Target, acyl carrier protein: MNREQIFALICAHLADELEVNPGAIRESTRFKEDLEADSLDLYTLVQELEDNCAVKISDEQAAKILTVGEAVEFVLANSAHVDRSQQPPARTSQGSDPE
Binder, a nanobody, as it starts: QVKLEESGGGLVQAGGSLRLSCAASGRTFDILITGWFRQTPGKERELVAAIYRRGGYTHYADSVKGRFTISRDNAKSTVYLQMNSLKPEDTAVYYCAASTRDTFGFYWGPGTQVTVSS

Co-folded model of the target and the binder:
Amino acid sequence: MNREQIFALICAHLADELEVNPGAIRESTRFKEDLEADSLDLYTLVQELEDNCAVKISDEQAAKILTVGEAVEFVLANSAHVDRSQQPPARTSQGSDPE
Amino acid sequence: QVKLEESGGGLVQAGGSLRLSCAASGRTFDILITGWFRQTPGKERELVAAIYRRGGYTHYADSVKGRFTISRDNAKSTVYLQMNSLKPEDTAVYYCAASTRDTFGFYWGPGTQVTVSS
């Protein structure tokens, strides 16, 4: 996935969870201050990042994910592991079937 | 598990219009975002327009604002891209893409060619 796709995915999840306008979201947007995310919302976000990237996020790492752009950077840094493990070499088509 | 099928592509003269359709089947209730991407040879897929489940909010790339309109018919599980005032630089393969609650990725349609002649 490229940066634009990751940003669109994060915005879609934020809009669904926080009931916010995804069109107003920027990479500089702060979860607490700008989107009014509470502790449960932030916990849920971290759990989603761990699940989708197949990694554990320490409390110290989670403390560094304060803006949408930092969440994008986290997925970018870890999506190489996810992409390689979830997309076998294509002999036909790829990427359309969720397994 | 979502399947997407595009239609409505083709050849059109500059200044003309096309409407693309993206029919979704499978677990369509779980879709959070449906978007249109386009790709020219040698370039990455570029997001053109998106419509979100939440509130029906939309997003457009700057290059298509005011010319393209994305809309959704929930009863038909279909998303449309109305493309007006087409330019030769709009020539691309257009892909419908959708993401669900359970995935961090897009399901992709097979793509439809749009060719705008001058």

Acyl carrier protein ferries growing fatty acid chains between enzymes. The nanobody sits mainly along the target's helical stretch from Glu4 to Asp16. Its first two binding loops cover Ala12, Ala15, Asp16 and nearby Pro22, with Arg53 in a salt bridge to the target's Asp16. In the third loop, Phe104 packs among the target's Leu9, Ile10, His13, Asn52 and Val75, while Arg101 forms salt bridges with Asp16 and Glu17. Framework residues Phe37, Glu44, Leu47 and Trp108 hold the end near the target's Asn2, Glu4 and Gln5.

Residue numbers simply count along each chain shown, not along an antibody scheme. Every structure and every outcome here is computed by a prediction model, and none has been tested by experiment. Each trial edits the template, meaning the best design so far.

Trial 1 puts lysine in place of Tyr52 and histidine in place of Tyr57, both in the second loop. Tyr52 packs on the target's Cys11, Ala12 and Pro22; Tyr57 packs on its Asn21 and Pro22. Due to this pair of changes, the interaction is predicted to be severely undermined, and the template stays as it was. The model settles on no reliable placement for either new residue. A likely reason is that both replacements are more polar than tyrosine, on a patch that offers alanine and proline.

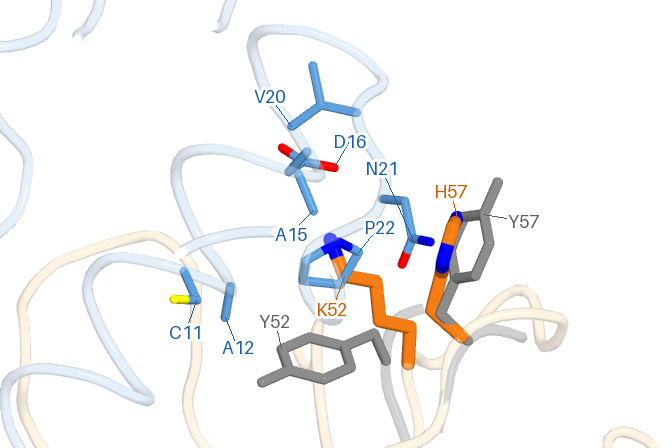
Lysine in place of Tyr52 and histidine in place of Tyr57, with the variant laid onto the earlier pose; old side chains are gray, new ones orange, and the target's residues, including Ala12, Asn21 and Pro22, blue. Only one of the repeated predictions is pictured each time, with dashes for its possible hydrogen bonds; the text counts only contacts that most of the models share.

Trial 2 puts lysine in place of Arg54 in the second loop and isoleucine in place of Phe104 in the third. Arg54 packs on the target's Ala15 and Glu19, and Phe104 fills the pocket described above, with a backbone hydrogen bond to Asn52. When introduced into this binder, the two changes are predicted to impair binding to the target by a wide margin. The template is kept. No trustworthy contacts emerge, but isoleucine is smaller than phenylalanine and has no ring, so it may fill the pocket poorly.

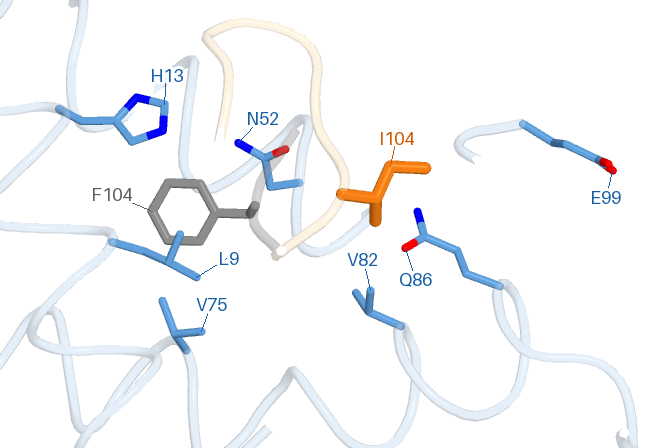
Isoleucine in place of Phe104, with the variant laid onto the earlier pose, near the target's Leu9, His13, Asn52 and Val75.

Trial 3 turns to the first loop, with glutamate in place of Leu32 and leucine in place of Ile33. Leu32 packs on the target's Ala12, His13 and Asp16, and Ile33 on Ala12. The double substitution is predicted to reduce affinity for the target greatly, so the template does not change. Neither residue gets a dependable position in the model. Glutamate would bring a negative charge close to the target's Asp16, which probably repels it.

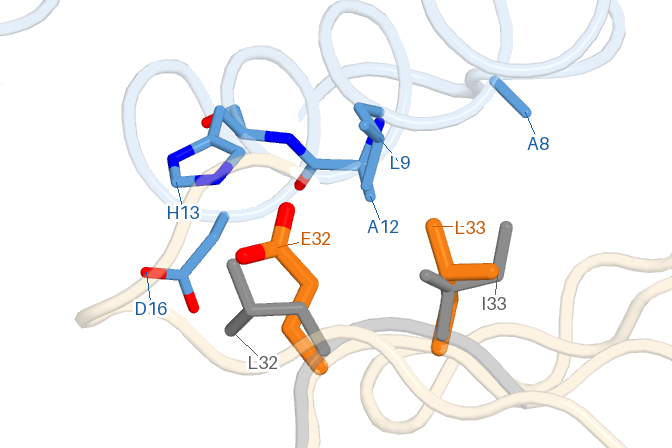
Glutamate in place of Leu32 and leucine in place of Ile33, with the variant laid onto the earlier pose, near the target's Ala12, His13 and Asp16.

Trial 4 makes a single change in the third loop, histidine in place of Ser99, which only grazes the target's Leu9. The mutant should, by prediction, bind the target less avidly than the template, which therefore stands. Histidine does gain contacts, packing on Leu9 and hydrogen bonding to the target's His13. But the pose shifts: Phe104 picks up Cys53 and lets go of Ile10, while Leu32 loses Ala12 and Leu47 loses its packing on Glu4. Those losses may outweigh the local gain.

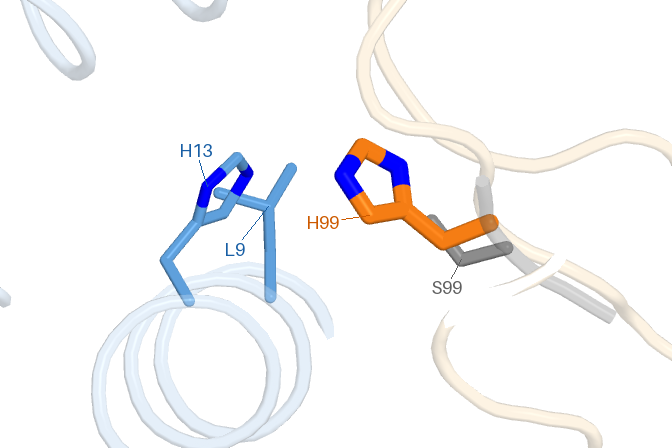
Histidine in place of Ser99, near the target's Leu9 and His13.

Trial 5 returns to the second loop, with phenylalanine in place of Tyr52 and lysine in place of Tyr57. The old tyrosines cover the target's Cys11, Ala12, Asn21 and Pro22. Due to these replacements, the interaction is predicted to be heavily undermined, and the template carries on unchanged. Again the model offers no firm placement to read. Phenylalanine stays close to tyrosine in shape, whereas lysine swaps a ring for a flexible charged chain, so position 57 is the more natural suspect.

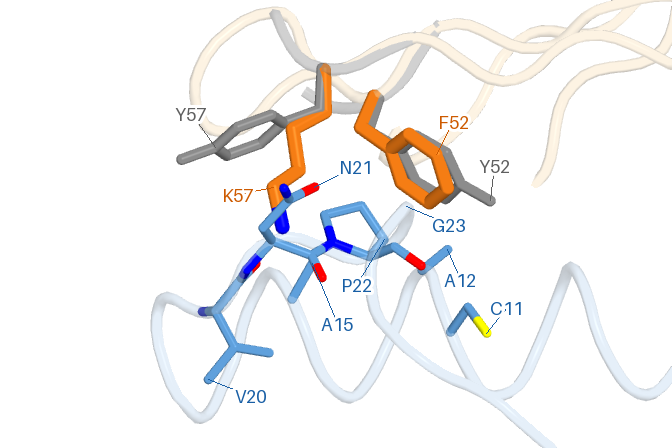
Phenylalanine in place of Tyr52 and lysine in place of Tyr57, with the variant laid onto the earlier pose, near the target's Ala12, Asn21 and Pro22.

Trial 6 puts valine in place of Arg54 and lysine in place of Ser99. Arg54 packs on the target's Ala15 and Glu19; Ser99 just brushes Leu9. When introduced into this binder, the pair is predicted to improve binding to the target, and the double mutant becomes the new template. Valine keeps the contact with Ala15. Lysine packs on Leu9 and Ala12 and forms a salt bridge with the target's Glu48, although Leu32 and Phe104 both move off His13. The new pairing of opposite charges probably helps, but nothing here separates the two edits.

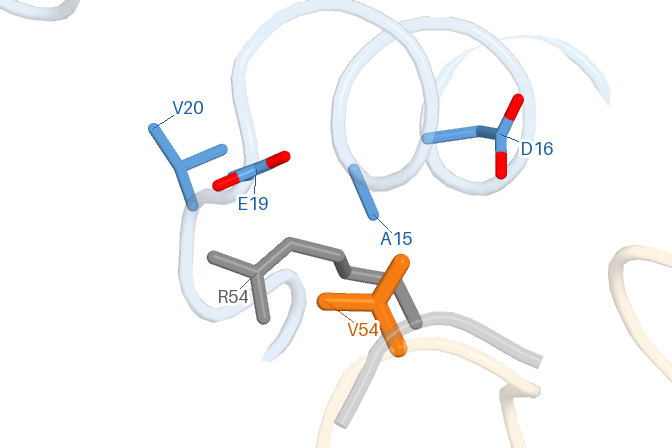
Valine in place of Arg54, near the target's Ala15, Asp16 and Glu19.

Trial 7 puts methionine in place of Ile33, which packs on the target's Ala12. This substitution is predicted to enhance affinity for the target, and it joins the template. Methionine packs on the same alanine. Around it, Glu44 now packs on the target's Asn2 and Val54 on Glu19, while Tyr52 leaves Cys11. Methionine's longer, more flexible side chain may settle better here, though the contacts explain the gain only in part.

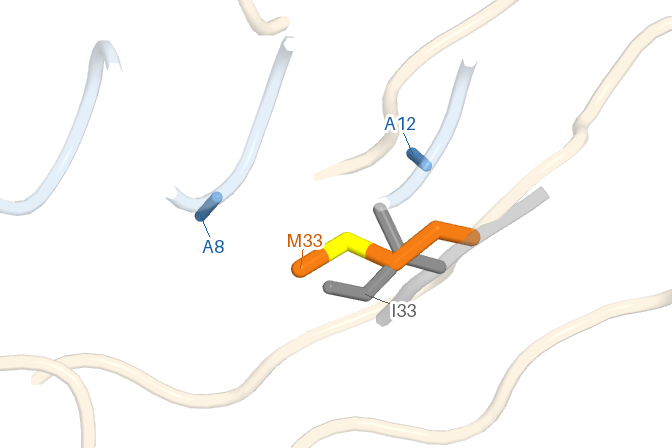
Methionine in place of Ile33, near the target's Ala8 and Ala12.

Trial 8 puts arginine in place of Lys99 and threonine in place of Phe104. In the current template Lys99 holds its salt bridge to the target's Glu48, and Phe104 packs on Met1, Ile6, Leu9, Ile10, Glu48, Asn52 and Val75. The double mutant should, by prediction, bind the target far less avidly than the template, which is retained. The model gives neither newcomer a clear position. Arginine preserves the positive charge, but threonine is small and polar where a large ring had been, a probable source of the loss.

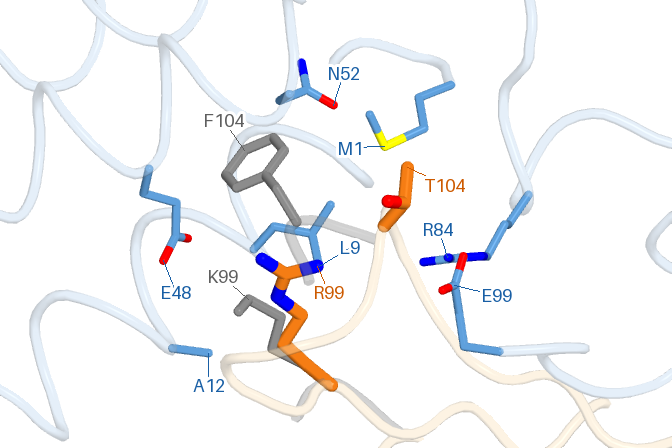
Threonine in place of Phe104 and arginine in place of Lys99, with the variant laid onto the earlier pose, near the target's Met1, Leu9, Glu48 and Asn52.

Trial 9 works on the same two positions, with serine in place of Lys99 and isoleucine in place of Phe104. The old contacts are those just described. Due to this pair, the interaction is predicted to be drastically undermined, and the template holds. This time the contacts can be read: serine only skims Leu9 and Ala12, isoleucine packs on Asn52 alone, and Leu32 regains His13. Two smaller side chains appear to leave much of the surface uncovered.

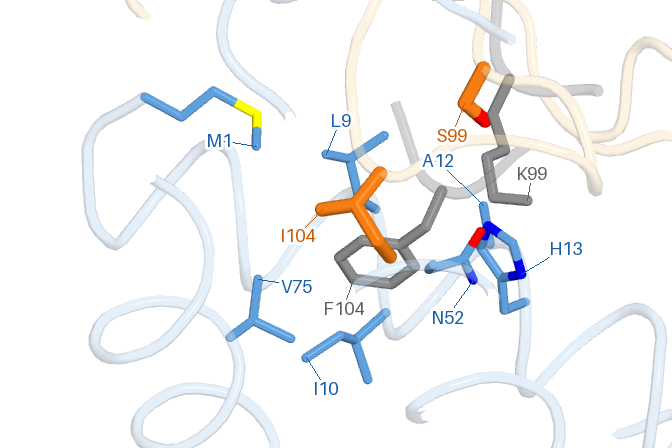
Isoleucine in place of Phe104 and serine in place of Lys99, near the target's Leu9, Ala12, Asn52 and Val75.

Trial 10 puts leucine in place of Tyr52 and arginine in place of Gly105. Tyr52 packs on the target's Ala12 and Pro22, and Gly105 lies lightly against Leu9. When introduced into this binder, the two changes are predicted to impair binding to the target strongly, leaving the template as it is. The new side chains have no reliable placement. Arginine is far bulkier than glycine and may crowd the loop.

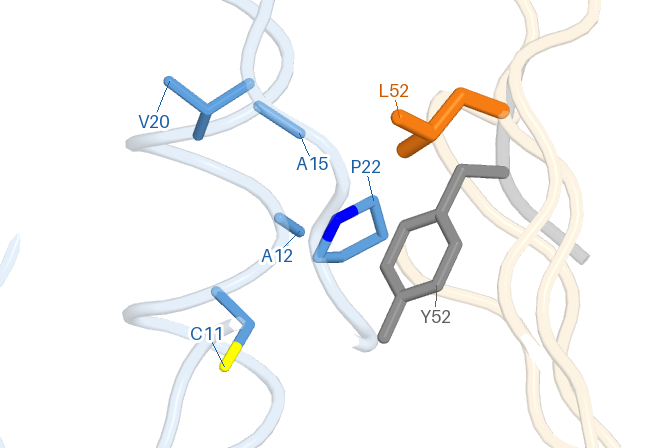
Leucine in place of Tyr52, near the target's Ala12, Ala15 and Pro22.

Trial 11 again puts leucine in place of Tyr52, now with glutamine in place of Met33. Met33 packs on the target's Ala12, as does Tyr52, which also reaches Pro22. This double substitution is predicted to reduce affinity for the target sharply, and the template is not replaced. No contacts can be trusted. Glutamine is more polar than methionine, an unpromising trade against alanine.

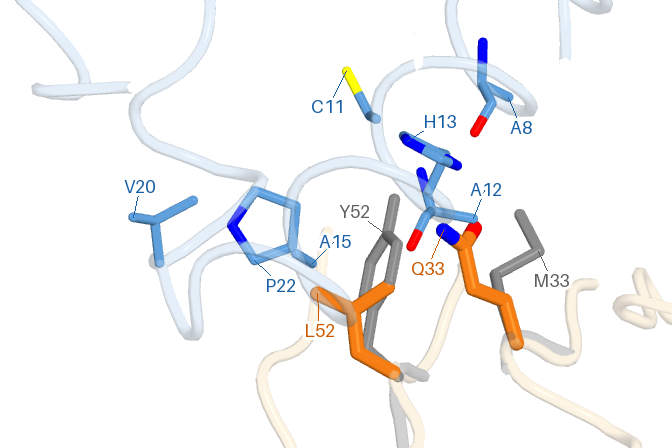
Leucine in place of Tyr52 and glutamine in place of Met33, with the variant laid onto the earlier pose, near the target's Ala8, Ala12 and Pro22.

Trial 12 makes one change, histidine in place of Arg53, whose salt bridge reaches the target's Asp16. The mutant should, by prediction, bind the target less avidly than the template, so the arginine stays. Histidine finds no lasting contact, and neighboring Val54 loses Ala15 and Glu19. Histidine is mostly uncharged at neutral pH, which makes it a weaker partner for an aspartate.

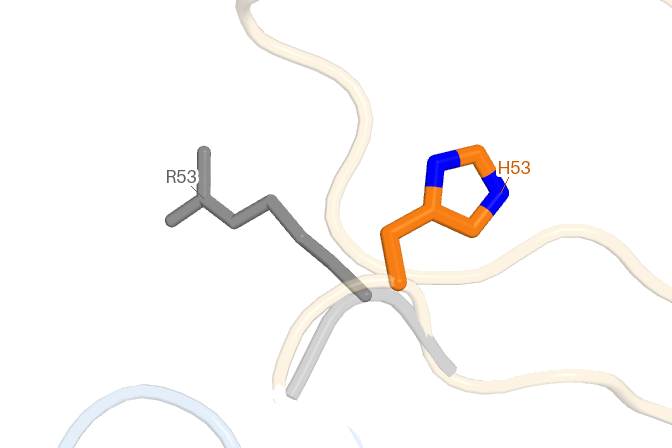
Histidine in place of Arg53, with the old binder laid onto the new pose; no target residue lies close enough to be drawn.

Trial 13 puts tyrosine in place of Phe104 and tryptophan in place of Tyr107. Phe104 fills its pocket, while Tyr107 merely grazes the target's Ser96. Due to these changes, the interaction is predicted to be profoundly undermined, and the template remains. The pose shifts, and Tyr104 now only skims Asp51, Asn52, Gln87, Ala90 and Arg91. Trp107 packs on Arg91, Gly105 gains a backbone hydrogen bond with Asn52, and Phe106 packs on Ala8. Tyrosine's added hydroxyl may be unwelcome in a largely greasy pocket.

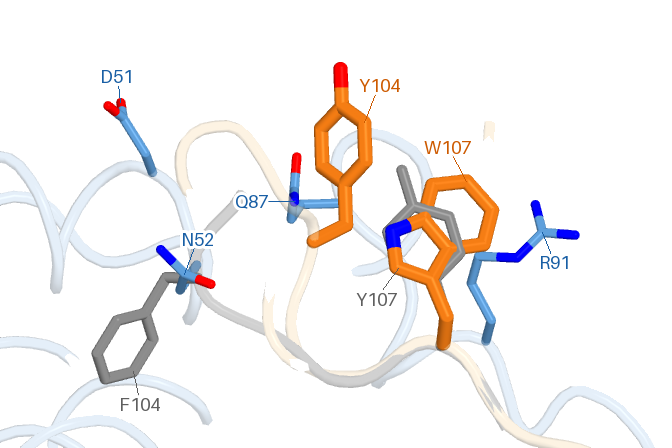
Tyrosine in place of Phe104 and tryptophan in place of Tyr107, with the old binder laid onto the new pose, near the target's Asp51, Asn52, Gln87 and Arg91.

Trial 14 puts aspartate in place of Thr103 and tyrosine in place of Phe106. Thr103 has no steady contact; Phe106 packs on the target's Gln5 and Leu9. When introduced into this binder, the pair is predicted to impair binding to the target severely, and the template is unchanged. Yet Tyr106 looks busy, packing on Met1, Gln5 and Leu9 and hydrogen bonding to the backbone of the latter two. Met33 also gains Ala8, while Phe104 loses Met1 and Val75. The contacts do not fully explain so large a drop; the added negative charge, facing an acidic target, may contribute.

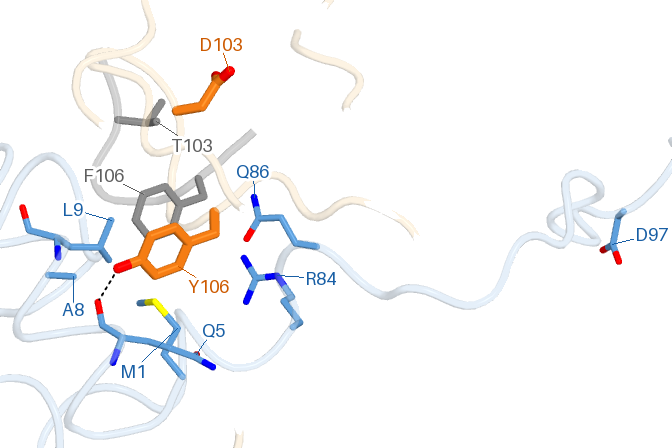
Tyrosine in place of Phe106 and aspartate in place of Thr103, near the target's Met1, Gln5, Ala8 and Leu9.

Trial 15 tests phenylalanine in place of Tyr52 by itself. The tyrosine packs on the target's Ala12 and Pro22. This substitution is predicted to be nearly neutral with respect to affinity for the target, and the template keeps its tyrosine. Phenylalanine packs on the same two residues, and Met33 adds Ala8 as the pose shifts. The tyrosine's hydroxyl seems to matter little here.

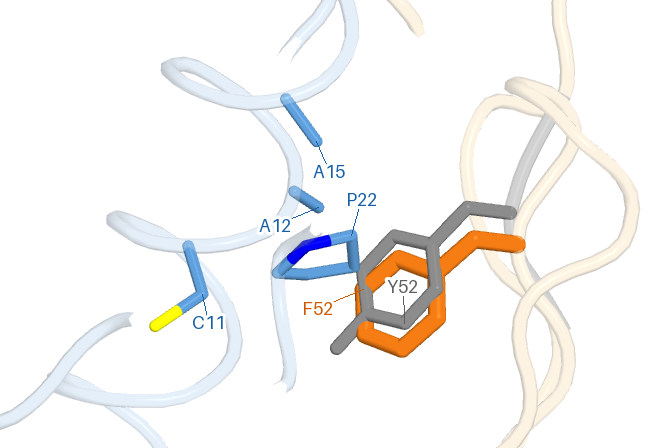
Phenylalanine in place of Tyr52, near the target's Ala12, Ala15 and Pro22.

Trial 16 puts aspartate in place of both Phe29 and Lys99. Phe29 has no steady contact, while Lys99 packs on the target's Leu9 and Ala12 and pairs with Glu48. The double mutant should, by prediction, bind the target much less avidly than the template, which stays in place. Neither aspartate is positioned with any confidence. At 99, the change would set a negative charge near the target's own glutamate, where repulsion is likely.

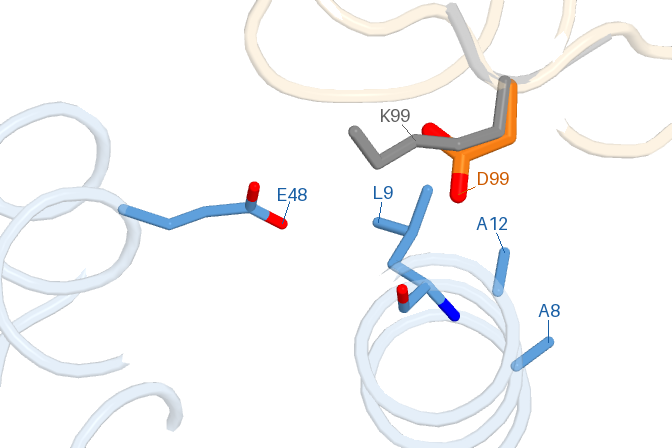
Aspartate in place of Lys99, with the variant laid onto the earlier pose, near the target's Leu9, Ala12 and Glu48.

Trial 17 puts arginine in place of Tyr57 and leucine in place of Tyr107. Tyr57 packs on the target's Val20, Asn21 and Pro22, and Tyr107 touches Ser96 only lightly. Due to this pair, the interaction is predicted to be gravely undermined, and the template survives intact. The model commits to no new contacts. Arginine gives up the aromatic ring that lies against proline and valine, which may be costly.

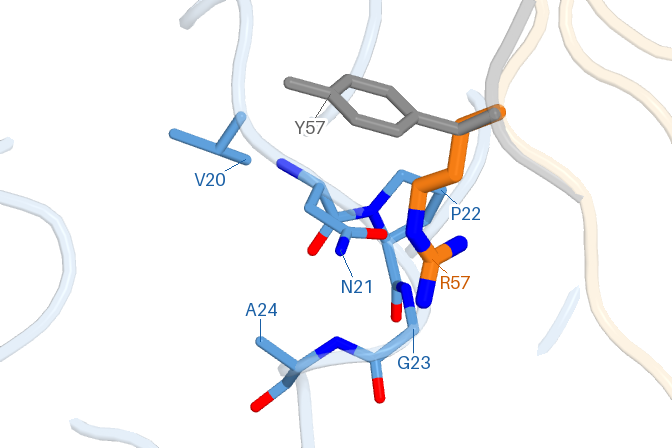
Arginine in place of Tyr57, with the variant laid onto the earlier pose, near the target's Val20, Asn21 and Pro22.

Trial 18 puts glycine in place of Asp102 and serine in place of Thr103, neither of which has a steady contact with the target. When introduced into this binder, the two changes are predicted to improve binding to the target, and they enter the template. Both new residues lightly touch Glu48 and Asn52, and Phe104 gains Leu49 as the pose shifts. Removing aspartate's negative charge near Glu48 may ease repulsion, though the edits were not tried apart.

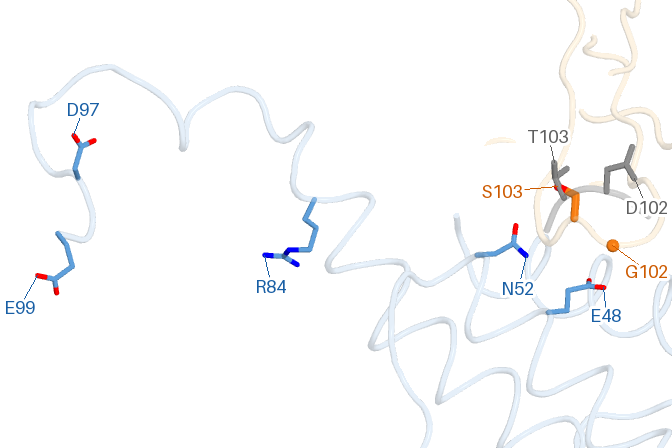
Serine in place of Thr103 and glycine in place of Asp102, near the target's Glu48 and Asn52.

That last template is the best design overall, predicted to be far better than the start. It carries Met33, Val54, Lys99, Gly102 and Ser103: QVKLEESGGGLVQAGGSLRLSCAASGRTFDILMTGWFRQTPGKERELVAAIYRVGGYTHYADSVKGRFTISRDNAKSTVYLQMNSLKPEDTAVYYCAAKTRGSFGFYWGPGTQVTVSS

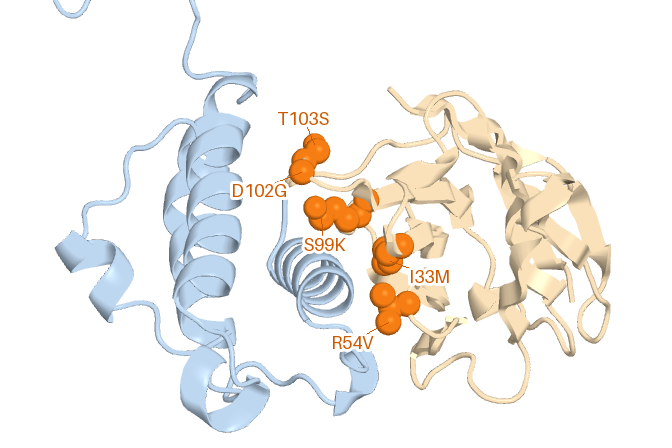
The whole final complex, with the target pale blue, the binder pale orange, and the side chains that differ from the start shown as orange spheres.

What does this target want from a binder? The predictions favor a large, greasy aromatic at 104, set among the target's Leu9, Ile10, Leu49, Asn52 and Val75. Isoleucine, threonine and tyrosine all accompany steep losses there, though always alongside a second edit.

At 52, a flat aromatic over Ala12 and Pro22 is favored; phenylalanine does as well as tyrosine, while lysine and leucine appear only in failing pairs. Tyrosine looks worth keeping at 57, since histidine, lysine and arginine all come with large losses, again in pairs. At 33, methionine against Ala12 is the best choice seen.

Charge matters as well. The target presents Asp16 and Glu48, and the predictions favor positive partners: arginine at 53, where histidine alone does worse, and probably lysine at 99. Arg101 also bridges to Asp16 but was never varied. Valine suits 54, at least in company with Lys99.

The main thing to avoid is added negative charge facing this acidic surface. Glutamate at 32 and aspartate at 99 or 103 all sit in failing pairs, and the pair that removes Asp102 is predicted to help. New contacts alone are no guarantee either: histidine at 99 and tyrosine at 106 both gain some, in designs that are predicted to bind less well.